The target is a HAD family phosphatase.

Target sequence: MSIKAVIFDMDGTLLDTEKLLSECLIEAASDEGWTLEWDTVVNCIGTTFDETERIVMKAMGSDFPYGKVRNKGIEKFKKYVKKRGLPFKNGAHRLLDCLDAEGLPFGIATTTERKEVYEILSFVGILNRFSTIVCGDEVKNSKPHPEIYEKAAGNLGISADEALVFEDSSHGISSASNAGARVVWVPDLQNVPDDVRSKCYDEIGSLDAVCDKLGELVG

Starting binder sequence: MRIILKLTEEEKEKLKKVAQKVLDKVKEKEPDAESVEGALLENLDSGKKELAALIRYPDDDIIDLYEGELDEDFNIDSLEIIEDNGDTVKVI

Here is the predicted structure of the unmutated complex.
């Protein structure tokens, strides 16, 4: 089966958003007089908005001003991005350029909602590089359900088993695998269990290494 | 099903003009709206062109996302603001 298109997860895969947002949330908590632990924040990666709140409140107690801390953290994140730019994951630009040179269309499938996705991709100057962007508020079923990858593949005019997917998270890997896509795990902050890792076609430490392996990955 | 269109230079100028019309319309209610960036999409189910327009405001780096349908002459047939949760509110 030959690969006809590439689909990226956004957060933690193309963009170094998870680390920056985690740091902003911890700082926002500290500003309010609370110590929010790194491990607590990392455990929330890939979870829904409501599940994140439940995890944080369980760890911090019922007096934790979650809404205020979250809003301040997001504000800090947006200010950082506006002033300094958002760091790309290593090799992201190189890979996008490589895919353009090879004539492989590419898109995004992300759990992030489209207003925020469009804002972020606009700030980093890559909004118009993608043939499709499928956001969390455009699907009924979130990852690990295959819907988001099936929809992204459909928008690209391919079946999902003709897509090469890059993902960093357990839920994302399962979603792409459930869609029948060829999945490559690119590690970020979260560890991925062995039973999920076994679903991946390959594991690559950085997107920077992908261009050199592209023929092998798409063949 | 929607795709983001790659545009000729002429189409980029048309996109800039229609995105500016969105900004002008927004300013009627939100006079502090500052700038706009647009992307042109095609709805593969309907064959219609669509606009995604990001409106920026000066304070707190606030951004609004508007989405609209365009006719064949790049006039705005409908326009909605997209809320953080993905709900839409009709503007036109």
């Amino acid at each position: 089966m030959s690969i006809k298109a590439v689909i990226f997860d956004m957060d933690g895969t193309l963009l170094d958003t998870e680390k920056l947002l985690s740091e902003c949330l911890i700082e926002a908590a500290s500003d309010e007089g609370w110590t929010l632990e790194w491990d607590t924040v990392v455990n929330c990666i890939g979870t829904t908005f409501d599940e994140t709140e439940r995890i944080v409140m369980k760890a911090m107690g019922s007096d934790f001003p979650y809404g205020k801390v979250r809003n301040k953290g997001i504000e800090k994140f947006k200010k950082y991005v506006k002033k300094r730019g958002l760091p790309f994951k290593n090799g992201a630009h190189r890979l996008l350029d490589c895919l353009d040179a090879e004539g492989l269309p590419f898109g995004i499938a992300t759990t992030t909602e489209r207003k925020e996705v469009y804002e972020i991709l606009s700030f980093v100057g890559i909004l118009n590089r993608f043939s499709t962007i499928v956001c969390g508020d455009e699907v009924k079923n979130s990852k690990p359900h295959p819907e988001i990858y099936e929809k992204a593949a459909g928008n690209l005019g391919i079946s999902a088993d003709e897509a090469l997917v890059f993902e960093d998270s357990s839920h994302g890997i399962s979603s792409a695998s459930n869609a029948g896509a060829r999945v490559v795990w690119v590690p970020d902050l979260q560890n991925v269990p062995d039973d999920v890792r076994s679903k991946c076609y390959d594991e690559i430490g950085s997107l920077d290494a992908v261009c050199d392996k592209l023929g092998e990955l798409v063949g | 099903m929607r795709i983001i269109l790659k545009l000729t230079e002429e189409e980029k100028e048309k996109l800039k003009k229609v995105a500016q019309k969105v900004l002008d319309k927004v300013k009627e209610k939100e006079p502090d709206a500052e700038s706009v960036e647009g992307a042109l999409l095609e709805n593969l189910d309907s064959g219609k062109k669509e606009l995604a327009a990001l409106i920026r405001y000066p304070d707190d780096d606030i951004i609004d996302l508007y989405e609209g349908e365009l006719d064949e002459d790049f006039n705005i047939d409908s326009l909605e603001i997209i809320e953080d949760n993905g709900d839409t509110v009709k503007v036109i």

All structures and outcomes here are computed rather than measured, with each effect inferred by comparing predicted interfaces.

The first variant carries L41E. Leu41, on the binder's second strand, only grazes the target's Tyr118. This mutation greatly increases the binder's predicted affinity for the target. The new Glu41 forms a salt bridge with the target's Arg114 and a hydrogen bond to Tyr118, although binder Gly86 loses its backbone hydrogen bond to Arg114. These target residues sit one helical turn apart, so a single carboxylate can reach both. The gain probably comes from giving them a polar partner, which leucine cannot be. L41E is carried forward in the running best.

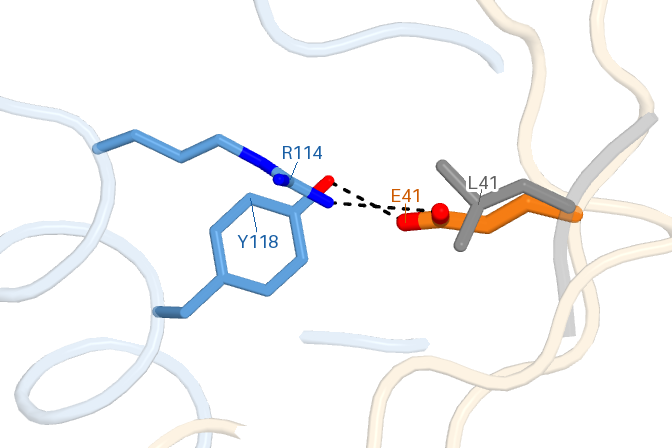
L41E beside the target's Arg114 and Tyr118, with the old side chain in gray, the new one in orange and target residues in blue. Each close-up shows one of several predicted models, with close polar atoms joined by dashes; the text goes by what most predictions agree on, which may be fewer bonds.

The next variant combines A39V and L65M. Ala39, on the binder's second strand, makes only light contact with the target's Leu127 and Asn128, while Leu65, on the fourth strand, rests against the target's Lys115 and Tyr118. If both mutations are applied, binding is expected to go up. Val39 now packs against Leu127, Met65 keeps the partners that leucine had, and binder Ile82 comes to rest on Lys115. Valine suits a strand and offers more nonpolar surface, and flexible methionine may fit the target helix more closely, but their contributions cannot be separated here. Both join the running best.

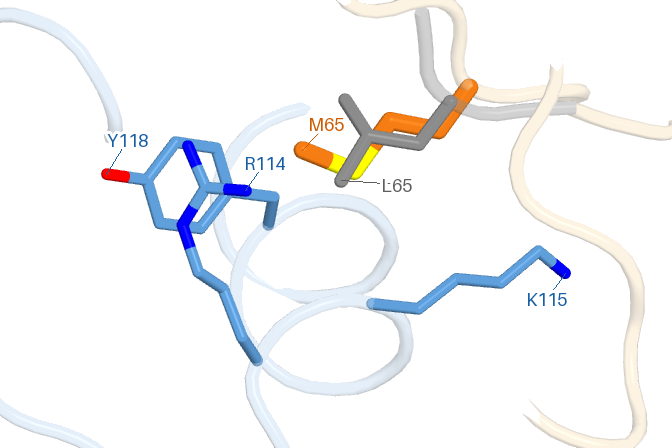
L65M with the target's Arg114, Lys115 and Tyr118.

E41L, M65L and E83N are then tried together. In the binder, Glu41 bonds to the target's Arg114 and Tyr118, Met65 lies against Lys115 and Tyr118, and Glu83, on the fifth strand, just brushes Lys115. The predicted binding outlook is strongly negative. Leu41 has no salt bridge or hydrogen bond and hardly reaches Tyr118, whereas Leu65 and Asn83 touch much what their predecessors did. Losing the carboxylate at position 41 is the likeliest cause, given what L41E did alone, though the other mutations may contribute. The running best stays as it was.

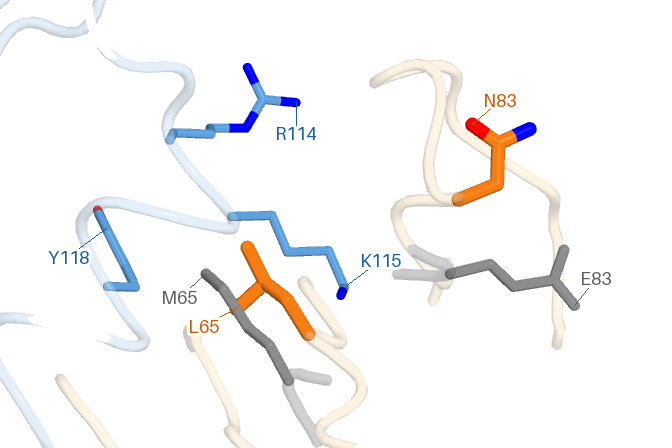
M65L and E83N with the target's Arg114, Lys115 and Tyr118.

Another variant pairs R2A with E67F. Arg2, on the binder's first strand, forms a salt bridge with the target's Glu138 and lies against Arg114 despite their like charges, while its backbone hydrogen-bonds to Thr132 and Asn155. Binder Glu67, on the fourth strand, has a salt bridge with Arg114. With these mutations, the modelled association is strongly disfavored relative to the running best. Ala2 keeps only the backbone bonds, and Phe67 leans on Arg114 without balancing its charge. Removing the charge pairs plausibly explains the drop, but either mutation could dominate. Neither is kept.

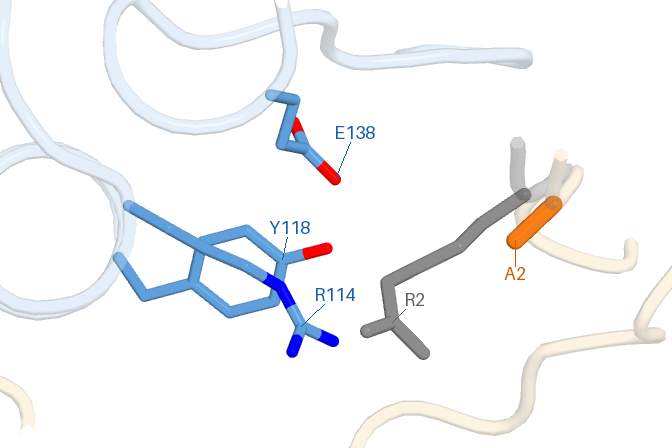
R2A with the target's Arg114, Tyr118 and Glu138.

Next come I3V and E41Y. Ile3, on the binder's first strand, packs against the target's Asn155, and binder Glu41 links Arg114 and Tyr118. Think of this pair as a predicted downgrade to binding. Val3 contacts the target's Ser131 instead, and Tyr41 makes only glancing contact with Tyr118. Tyrosine can form hydrogen bonds, but it is bulky and uncharged, and here it reproduces none of the glutamate's polar interactions. That probably matters, although the shorter side chain at position 3 may too. The variant is set aside.

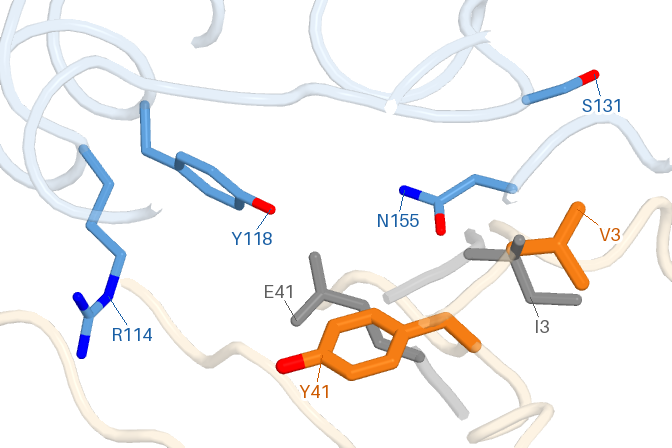
E41Y and I3V with the target's Arg114, Tyr118, Ser131 and Asn155.

R2S and L54E make up the following variant. Binder Arg2 pairs with the target's Glu138, and Leu54, on the binder's third strand, sits against the target's Tyr118, Glu119 and Ser122. Together these mutations sharply decrease the predicted affinity. The complex is not modelled with any confidence, so no new contacts can be described. On chemical grounds, serine is too short and lacks the charge to replace arginine, and a glutamate at position 54 would bring a negative charge into a packed site near Glu119. These remain conjectures, and the running best is unchanged.

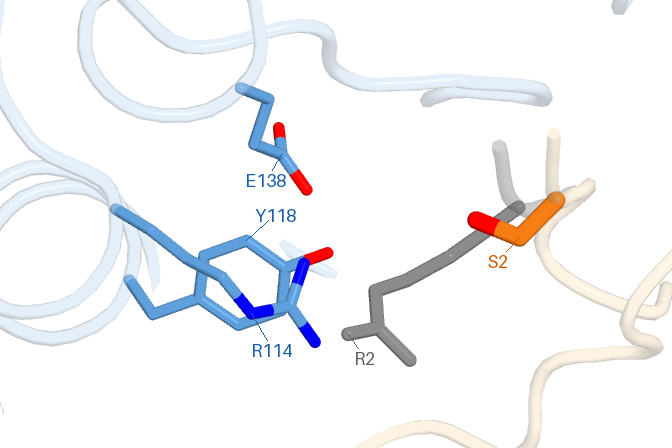
R2S with the target's Arg114, Tyr118 and Glu138.

The next set is V39A, E41L and E83M. In the binder, Val39 contacts the target's Leu127, Glu41 holds Arg114 and Tyr118, and Glu83 grazes Lys115. If these mutations are applied, binding is predicted to go down. Ala39 still reaches Leu127 and Met83 remains at the fringe of Lys115, but Leu41 again gives up the salt bridge and hydrogen bond. Position 41 is therefore the leading suspect, though it is not isolated here. None of these mutations is retained.

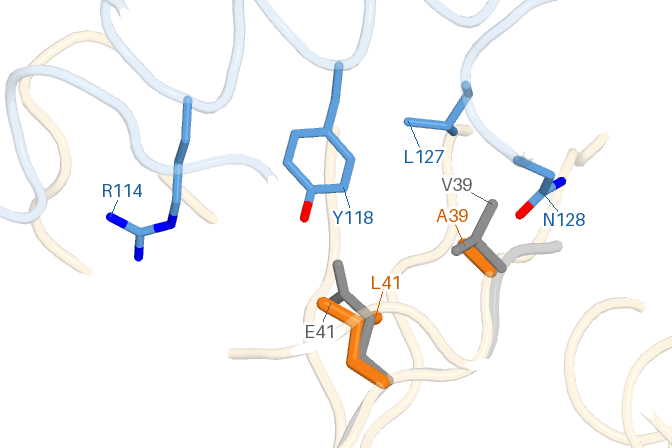
E41L and V39A with the target's Arg114, Tyr118, Leu127 and Asn128.

M1G, D61G and S78E all fall in loop regions of the binder. Met1 packs against the target's Lys151, Asp61 against Phe123, and Ser78 has no consistent contact with the target. The computed binding outlook for this set is positive. Gly1 only brushes the target's Asn155, Gly61 only brushes Lys82, and Glu78 finds no lasting partner, so the contacts do not explain the gain. Glycine might let the edges of the interface settle more easily, but that is speculation, and no single mutation can be credited. All three enter the running best.

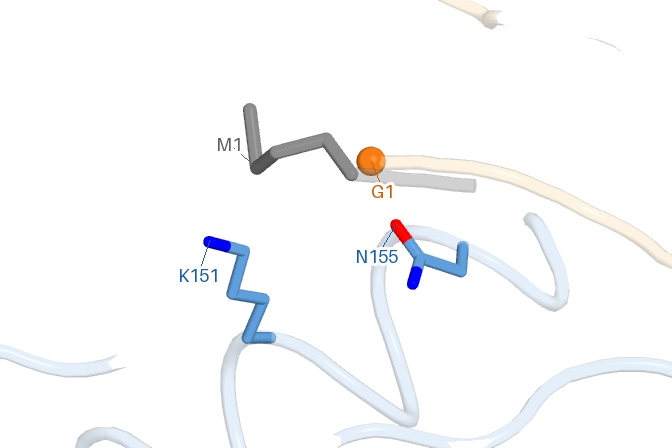
M1G with the target's Lys151 and Asn155.

A52S is tested alone. Ala52, on the binder's third strand, lies against the target's Tyr118. For the binder carrying A52S, the predicted association is on par with the running best. Ser52 preserves that packing and adds a hydrogen bond to the target's Arg114. The extra bond may do little more than repay the cost of taking a hydroxyl out of water, especially as Arg114 already has acidic partners. Alanine stays.

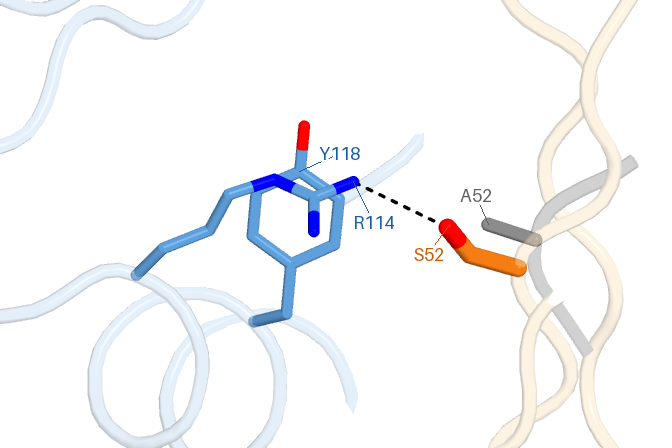
A52S with the target's Arg114 and Tyr118.

The next variant brings together R2Q, L54H and D60S. Binder Arg2 has its salt bridge to the target's Glu138, Leu54 rests on Tyr118, and Asp60, in a binder loop, lightly touches Lys79 and Lys82. Think of these mutations as a large downgrade to predicted binding. Gln2 still hydrogen-bonds to Glu138 but has no charge to pair with it. His54 contacts the target's Tyr118, Glu119 and Ser122, Ser60 has no stable contact, and binder Arg56 loses a hydrogen bond to Ser122. A neutral residue at position 2 may be an inadequate substitute, and polar histidine may suit the packed site less well than leucine. The blame cannot be divided, and the variant is dropped.

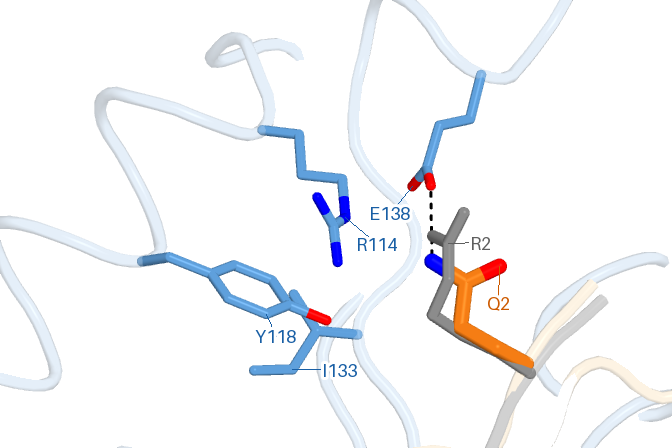
R2Q with the target's Arg114, Tyr118, Ile133 and Glu138.

E37D shortens an acidic side chain on the binder's second strand, where Glu37 hydrogen-bonds to the target's Ser122. The mutation does not appreciably alter the predicted affinity. Asp37 makes the same hydrogen bond, which suggests that either length can bring a carboxylate to this serine. The running best keeps Glu37.

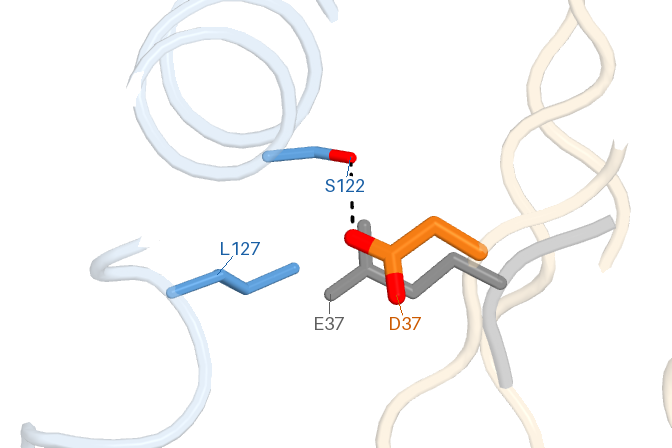
E37D with the target's Ser122 and Leu127.

P58K alters a binder loop in which the backbone of Pro58 hydrogen-bonds to the target's Lys82. If it is applied, binding is expected to stay about flat. Lys58 has no persistent target contact, and binder Arg56 loses its hydrogen bonds to Ser122, while binder Leu54 and Ile82 gain packing against Glu119 and Lys115, respectively. Either the lost bonds are worth little or the new packing offsets them. The mutation is not adopted.

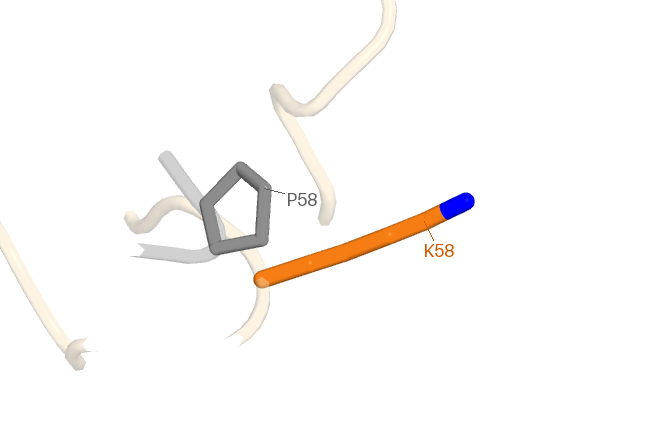
P58K, with no target residue near enough to be drawn.

E37I and E41L both lie on the binder's second strand, where Glu37 bonds to the target's Ser122 and Glu41 to Arg114 and Tyr118. Their predicted binding outlook is strongly negative. Ile37 and Leu41 only skim Ser122 and Tyr118, respectively, and binder Arg56 also lets go of Ser122. Nonpolar side chains probably leave this polar stretch of the target helix short of partners. The evidence is firmer for position 41, since E37I is not tested alone. Both glutamates remain in the running best.

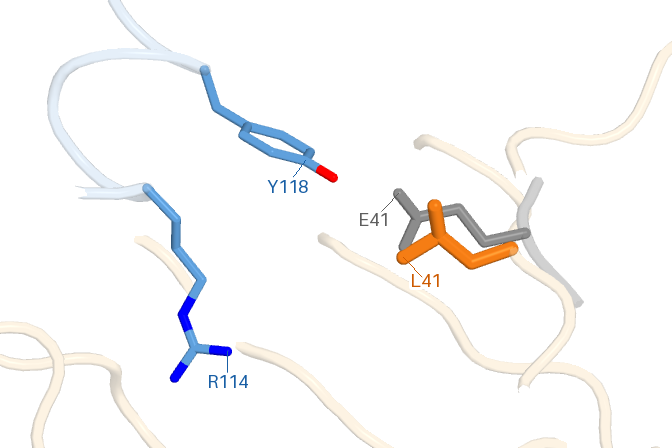
E41L with the target's Arg114 and Tyr118.

E37D then returns alongside I82V. Binder Glu37 hydrogen-bonds to the target's Ser122, and Ile82, on the binder's fifth strand, has only slight contact with Arg114 and Lys115. For this binder, the computed association is about level with the running best. Asp37 again keeps the hydrogen bond, and Val82 packs against Lys115. As E37D was neutral alone, losing a methyl group at position 82 seems to matter little. Neither mutation is carried forward.

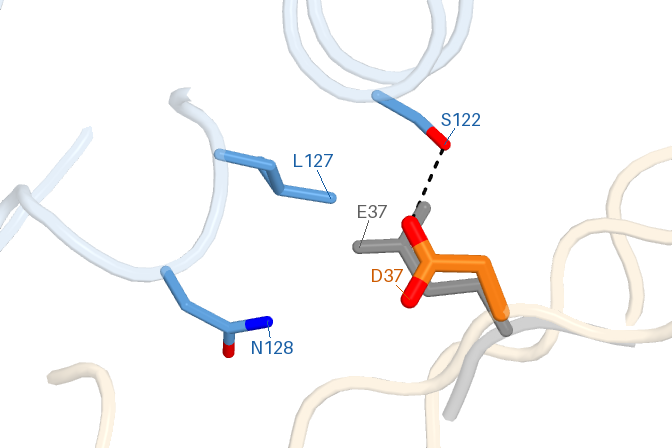
E37D with the target's Ser122, Leu127 and Asn128.

E41D shortens binder Glu41, which forms a salt bridge with the target's Arg114 and both hydrogen-bonds to and packs against Tyr118. Think of it as a downgrade to predicted binding. Asp41 retains all of these interactions, though binder Arg56 loses a hydrogen bond to Ser122, so the contacts offer no clear explanation. Glutamate's longer reach may let it meet both target residues with better geometry. The running best stands.

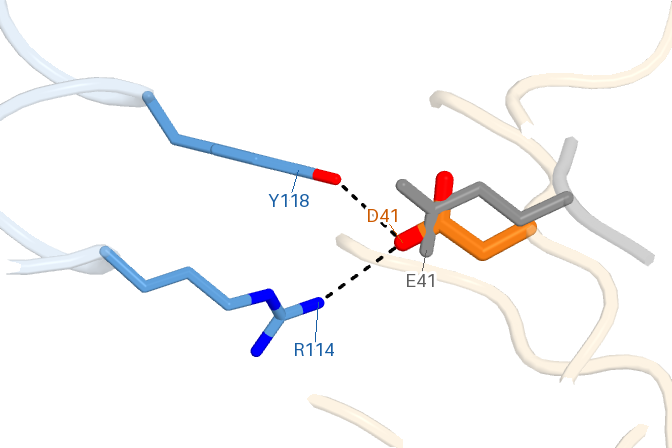
E41D with the target's Arg114 and Tyr118.

The best design overall carries M1G, A39V, L41E, D61G, L65M and S78E. It is predicted to bind far better than the starting design, and its interface is modelled with confidence.

Final binder sequence: GRIILKLTEEEKEKLKKVAQKVLDKVKEKEPDAESVEGVLEENLDSGKKELAALIRYPDDGIIDMYEGELDEDFNIDELEIIEDNGDTVKVI

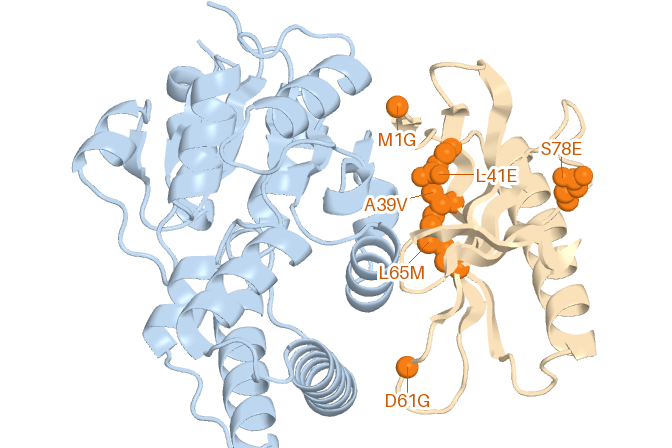
The final complex, with the target in pale blue, the binder in pale orange and side chains that differ from the start as orange spheres.

The predictions favor a binder that lays its strands against the target helix bearing Arg114, Lys115, Tyr118 and Ser122. The clearest preference is for glutamate at binder position 41, where it engages both Arg114 and Tyr118. Leucine and even aspartate fare worse there, as does the variant containing tyrosine. Binder Glu67 and Asp84 supply further negative charge opposite Arg114 and Lys115, and either acidic residue at position 37 serves Ser122.

Around these polar contacts, the favored design packs binder Ala52, Leu54 and Met65 against Tyr118, and Val39 against Leu127, with serine also tolerated at position 52. The binder's first strand makes backbone hydrogen bonds to the target's Ser131 and Thr132, and its Arg2 pairs with Glu138. Every variant that replaces Arg2 is predicted to be far worse, although each carries other mutations too. Binder positions 58 and 82 appear more forgiving, and the favored design has glycine at positions 1 and 61. The predictions argue most firmly against removing or shortening the acid at position 41 and, less conclusively, against neutralizing positions 2, 37 and 67 or putting a polar residue at position 54.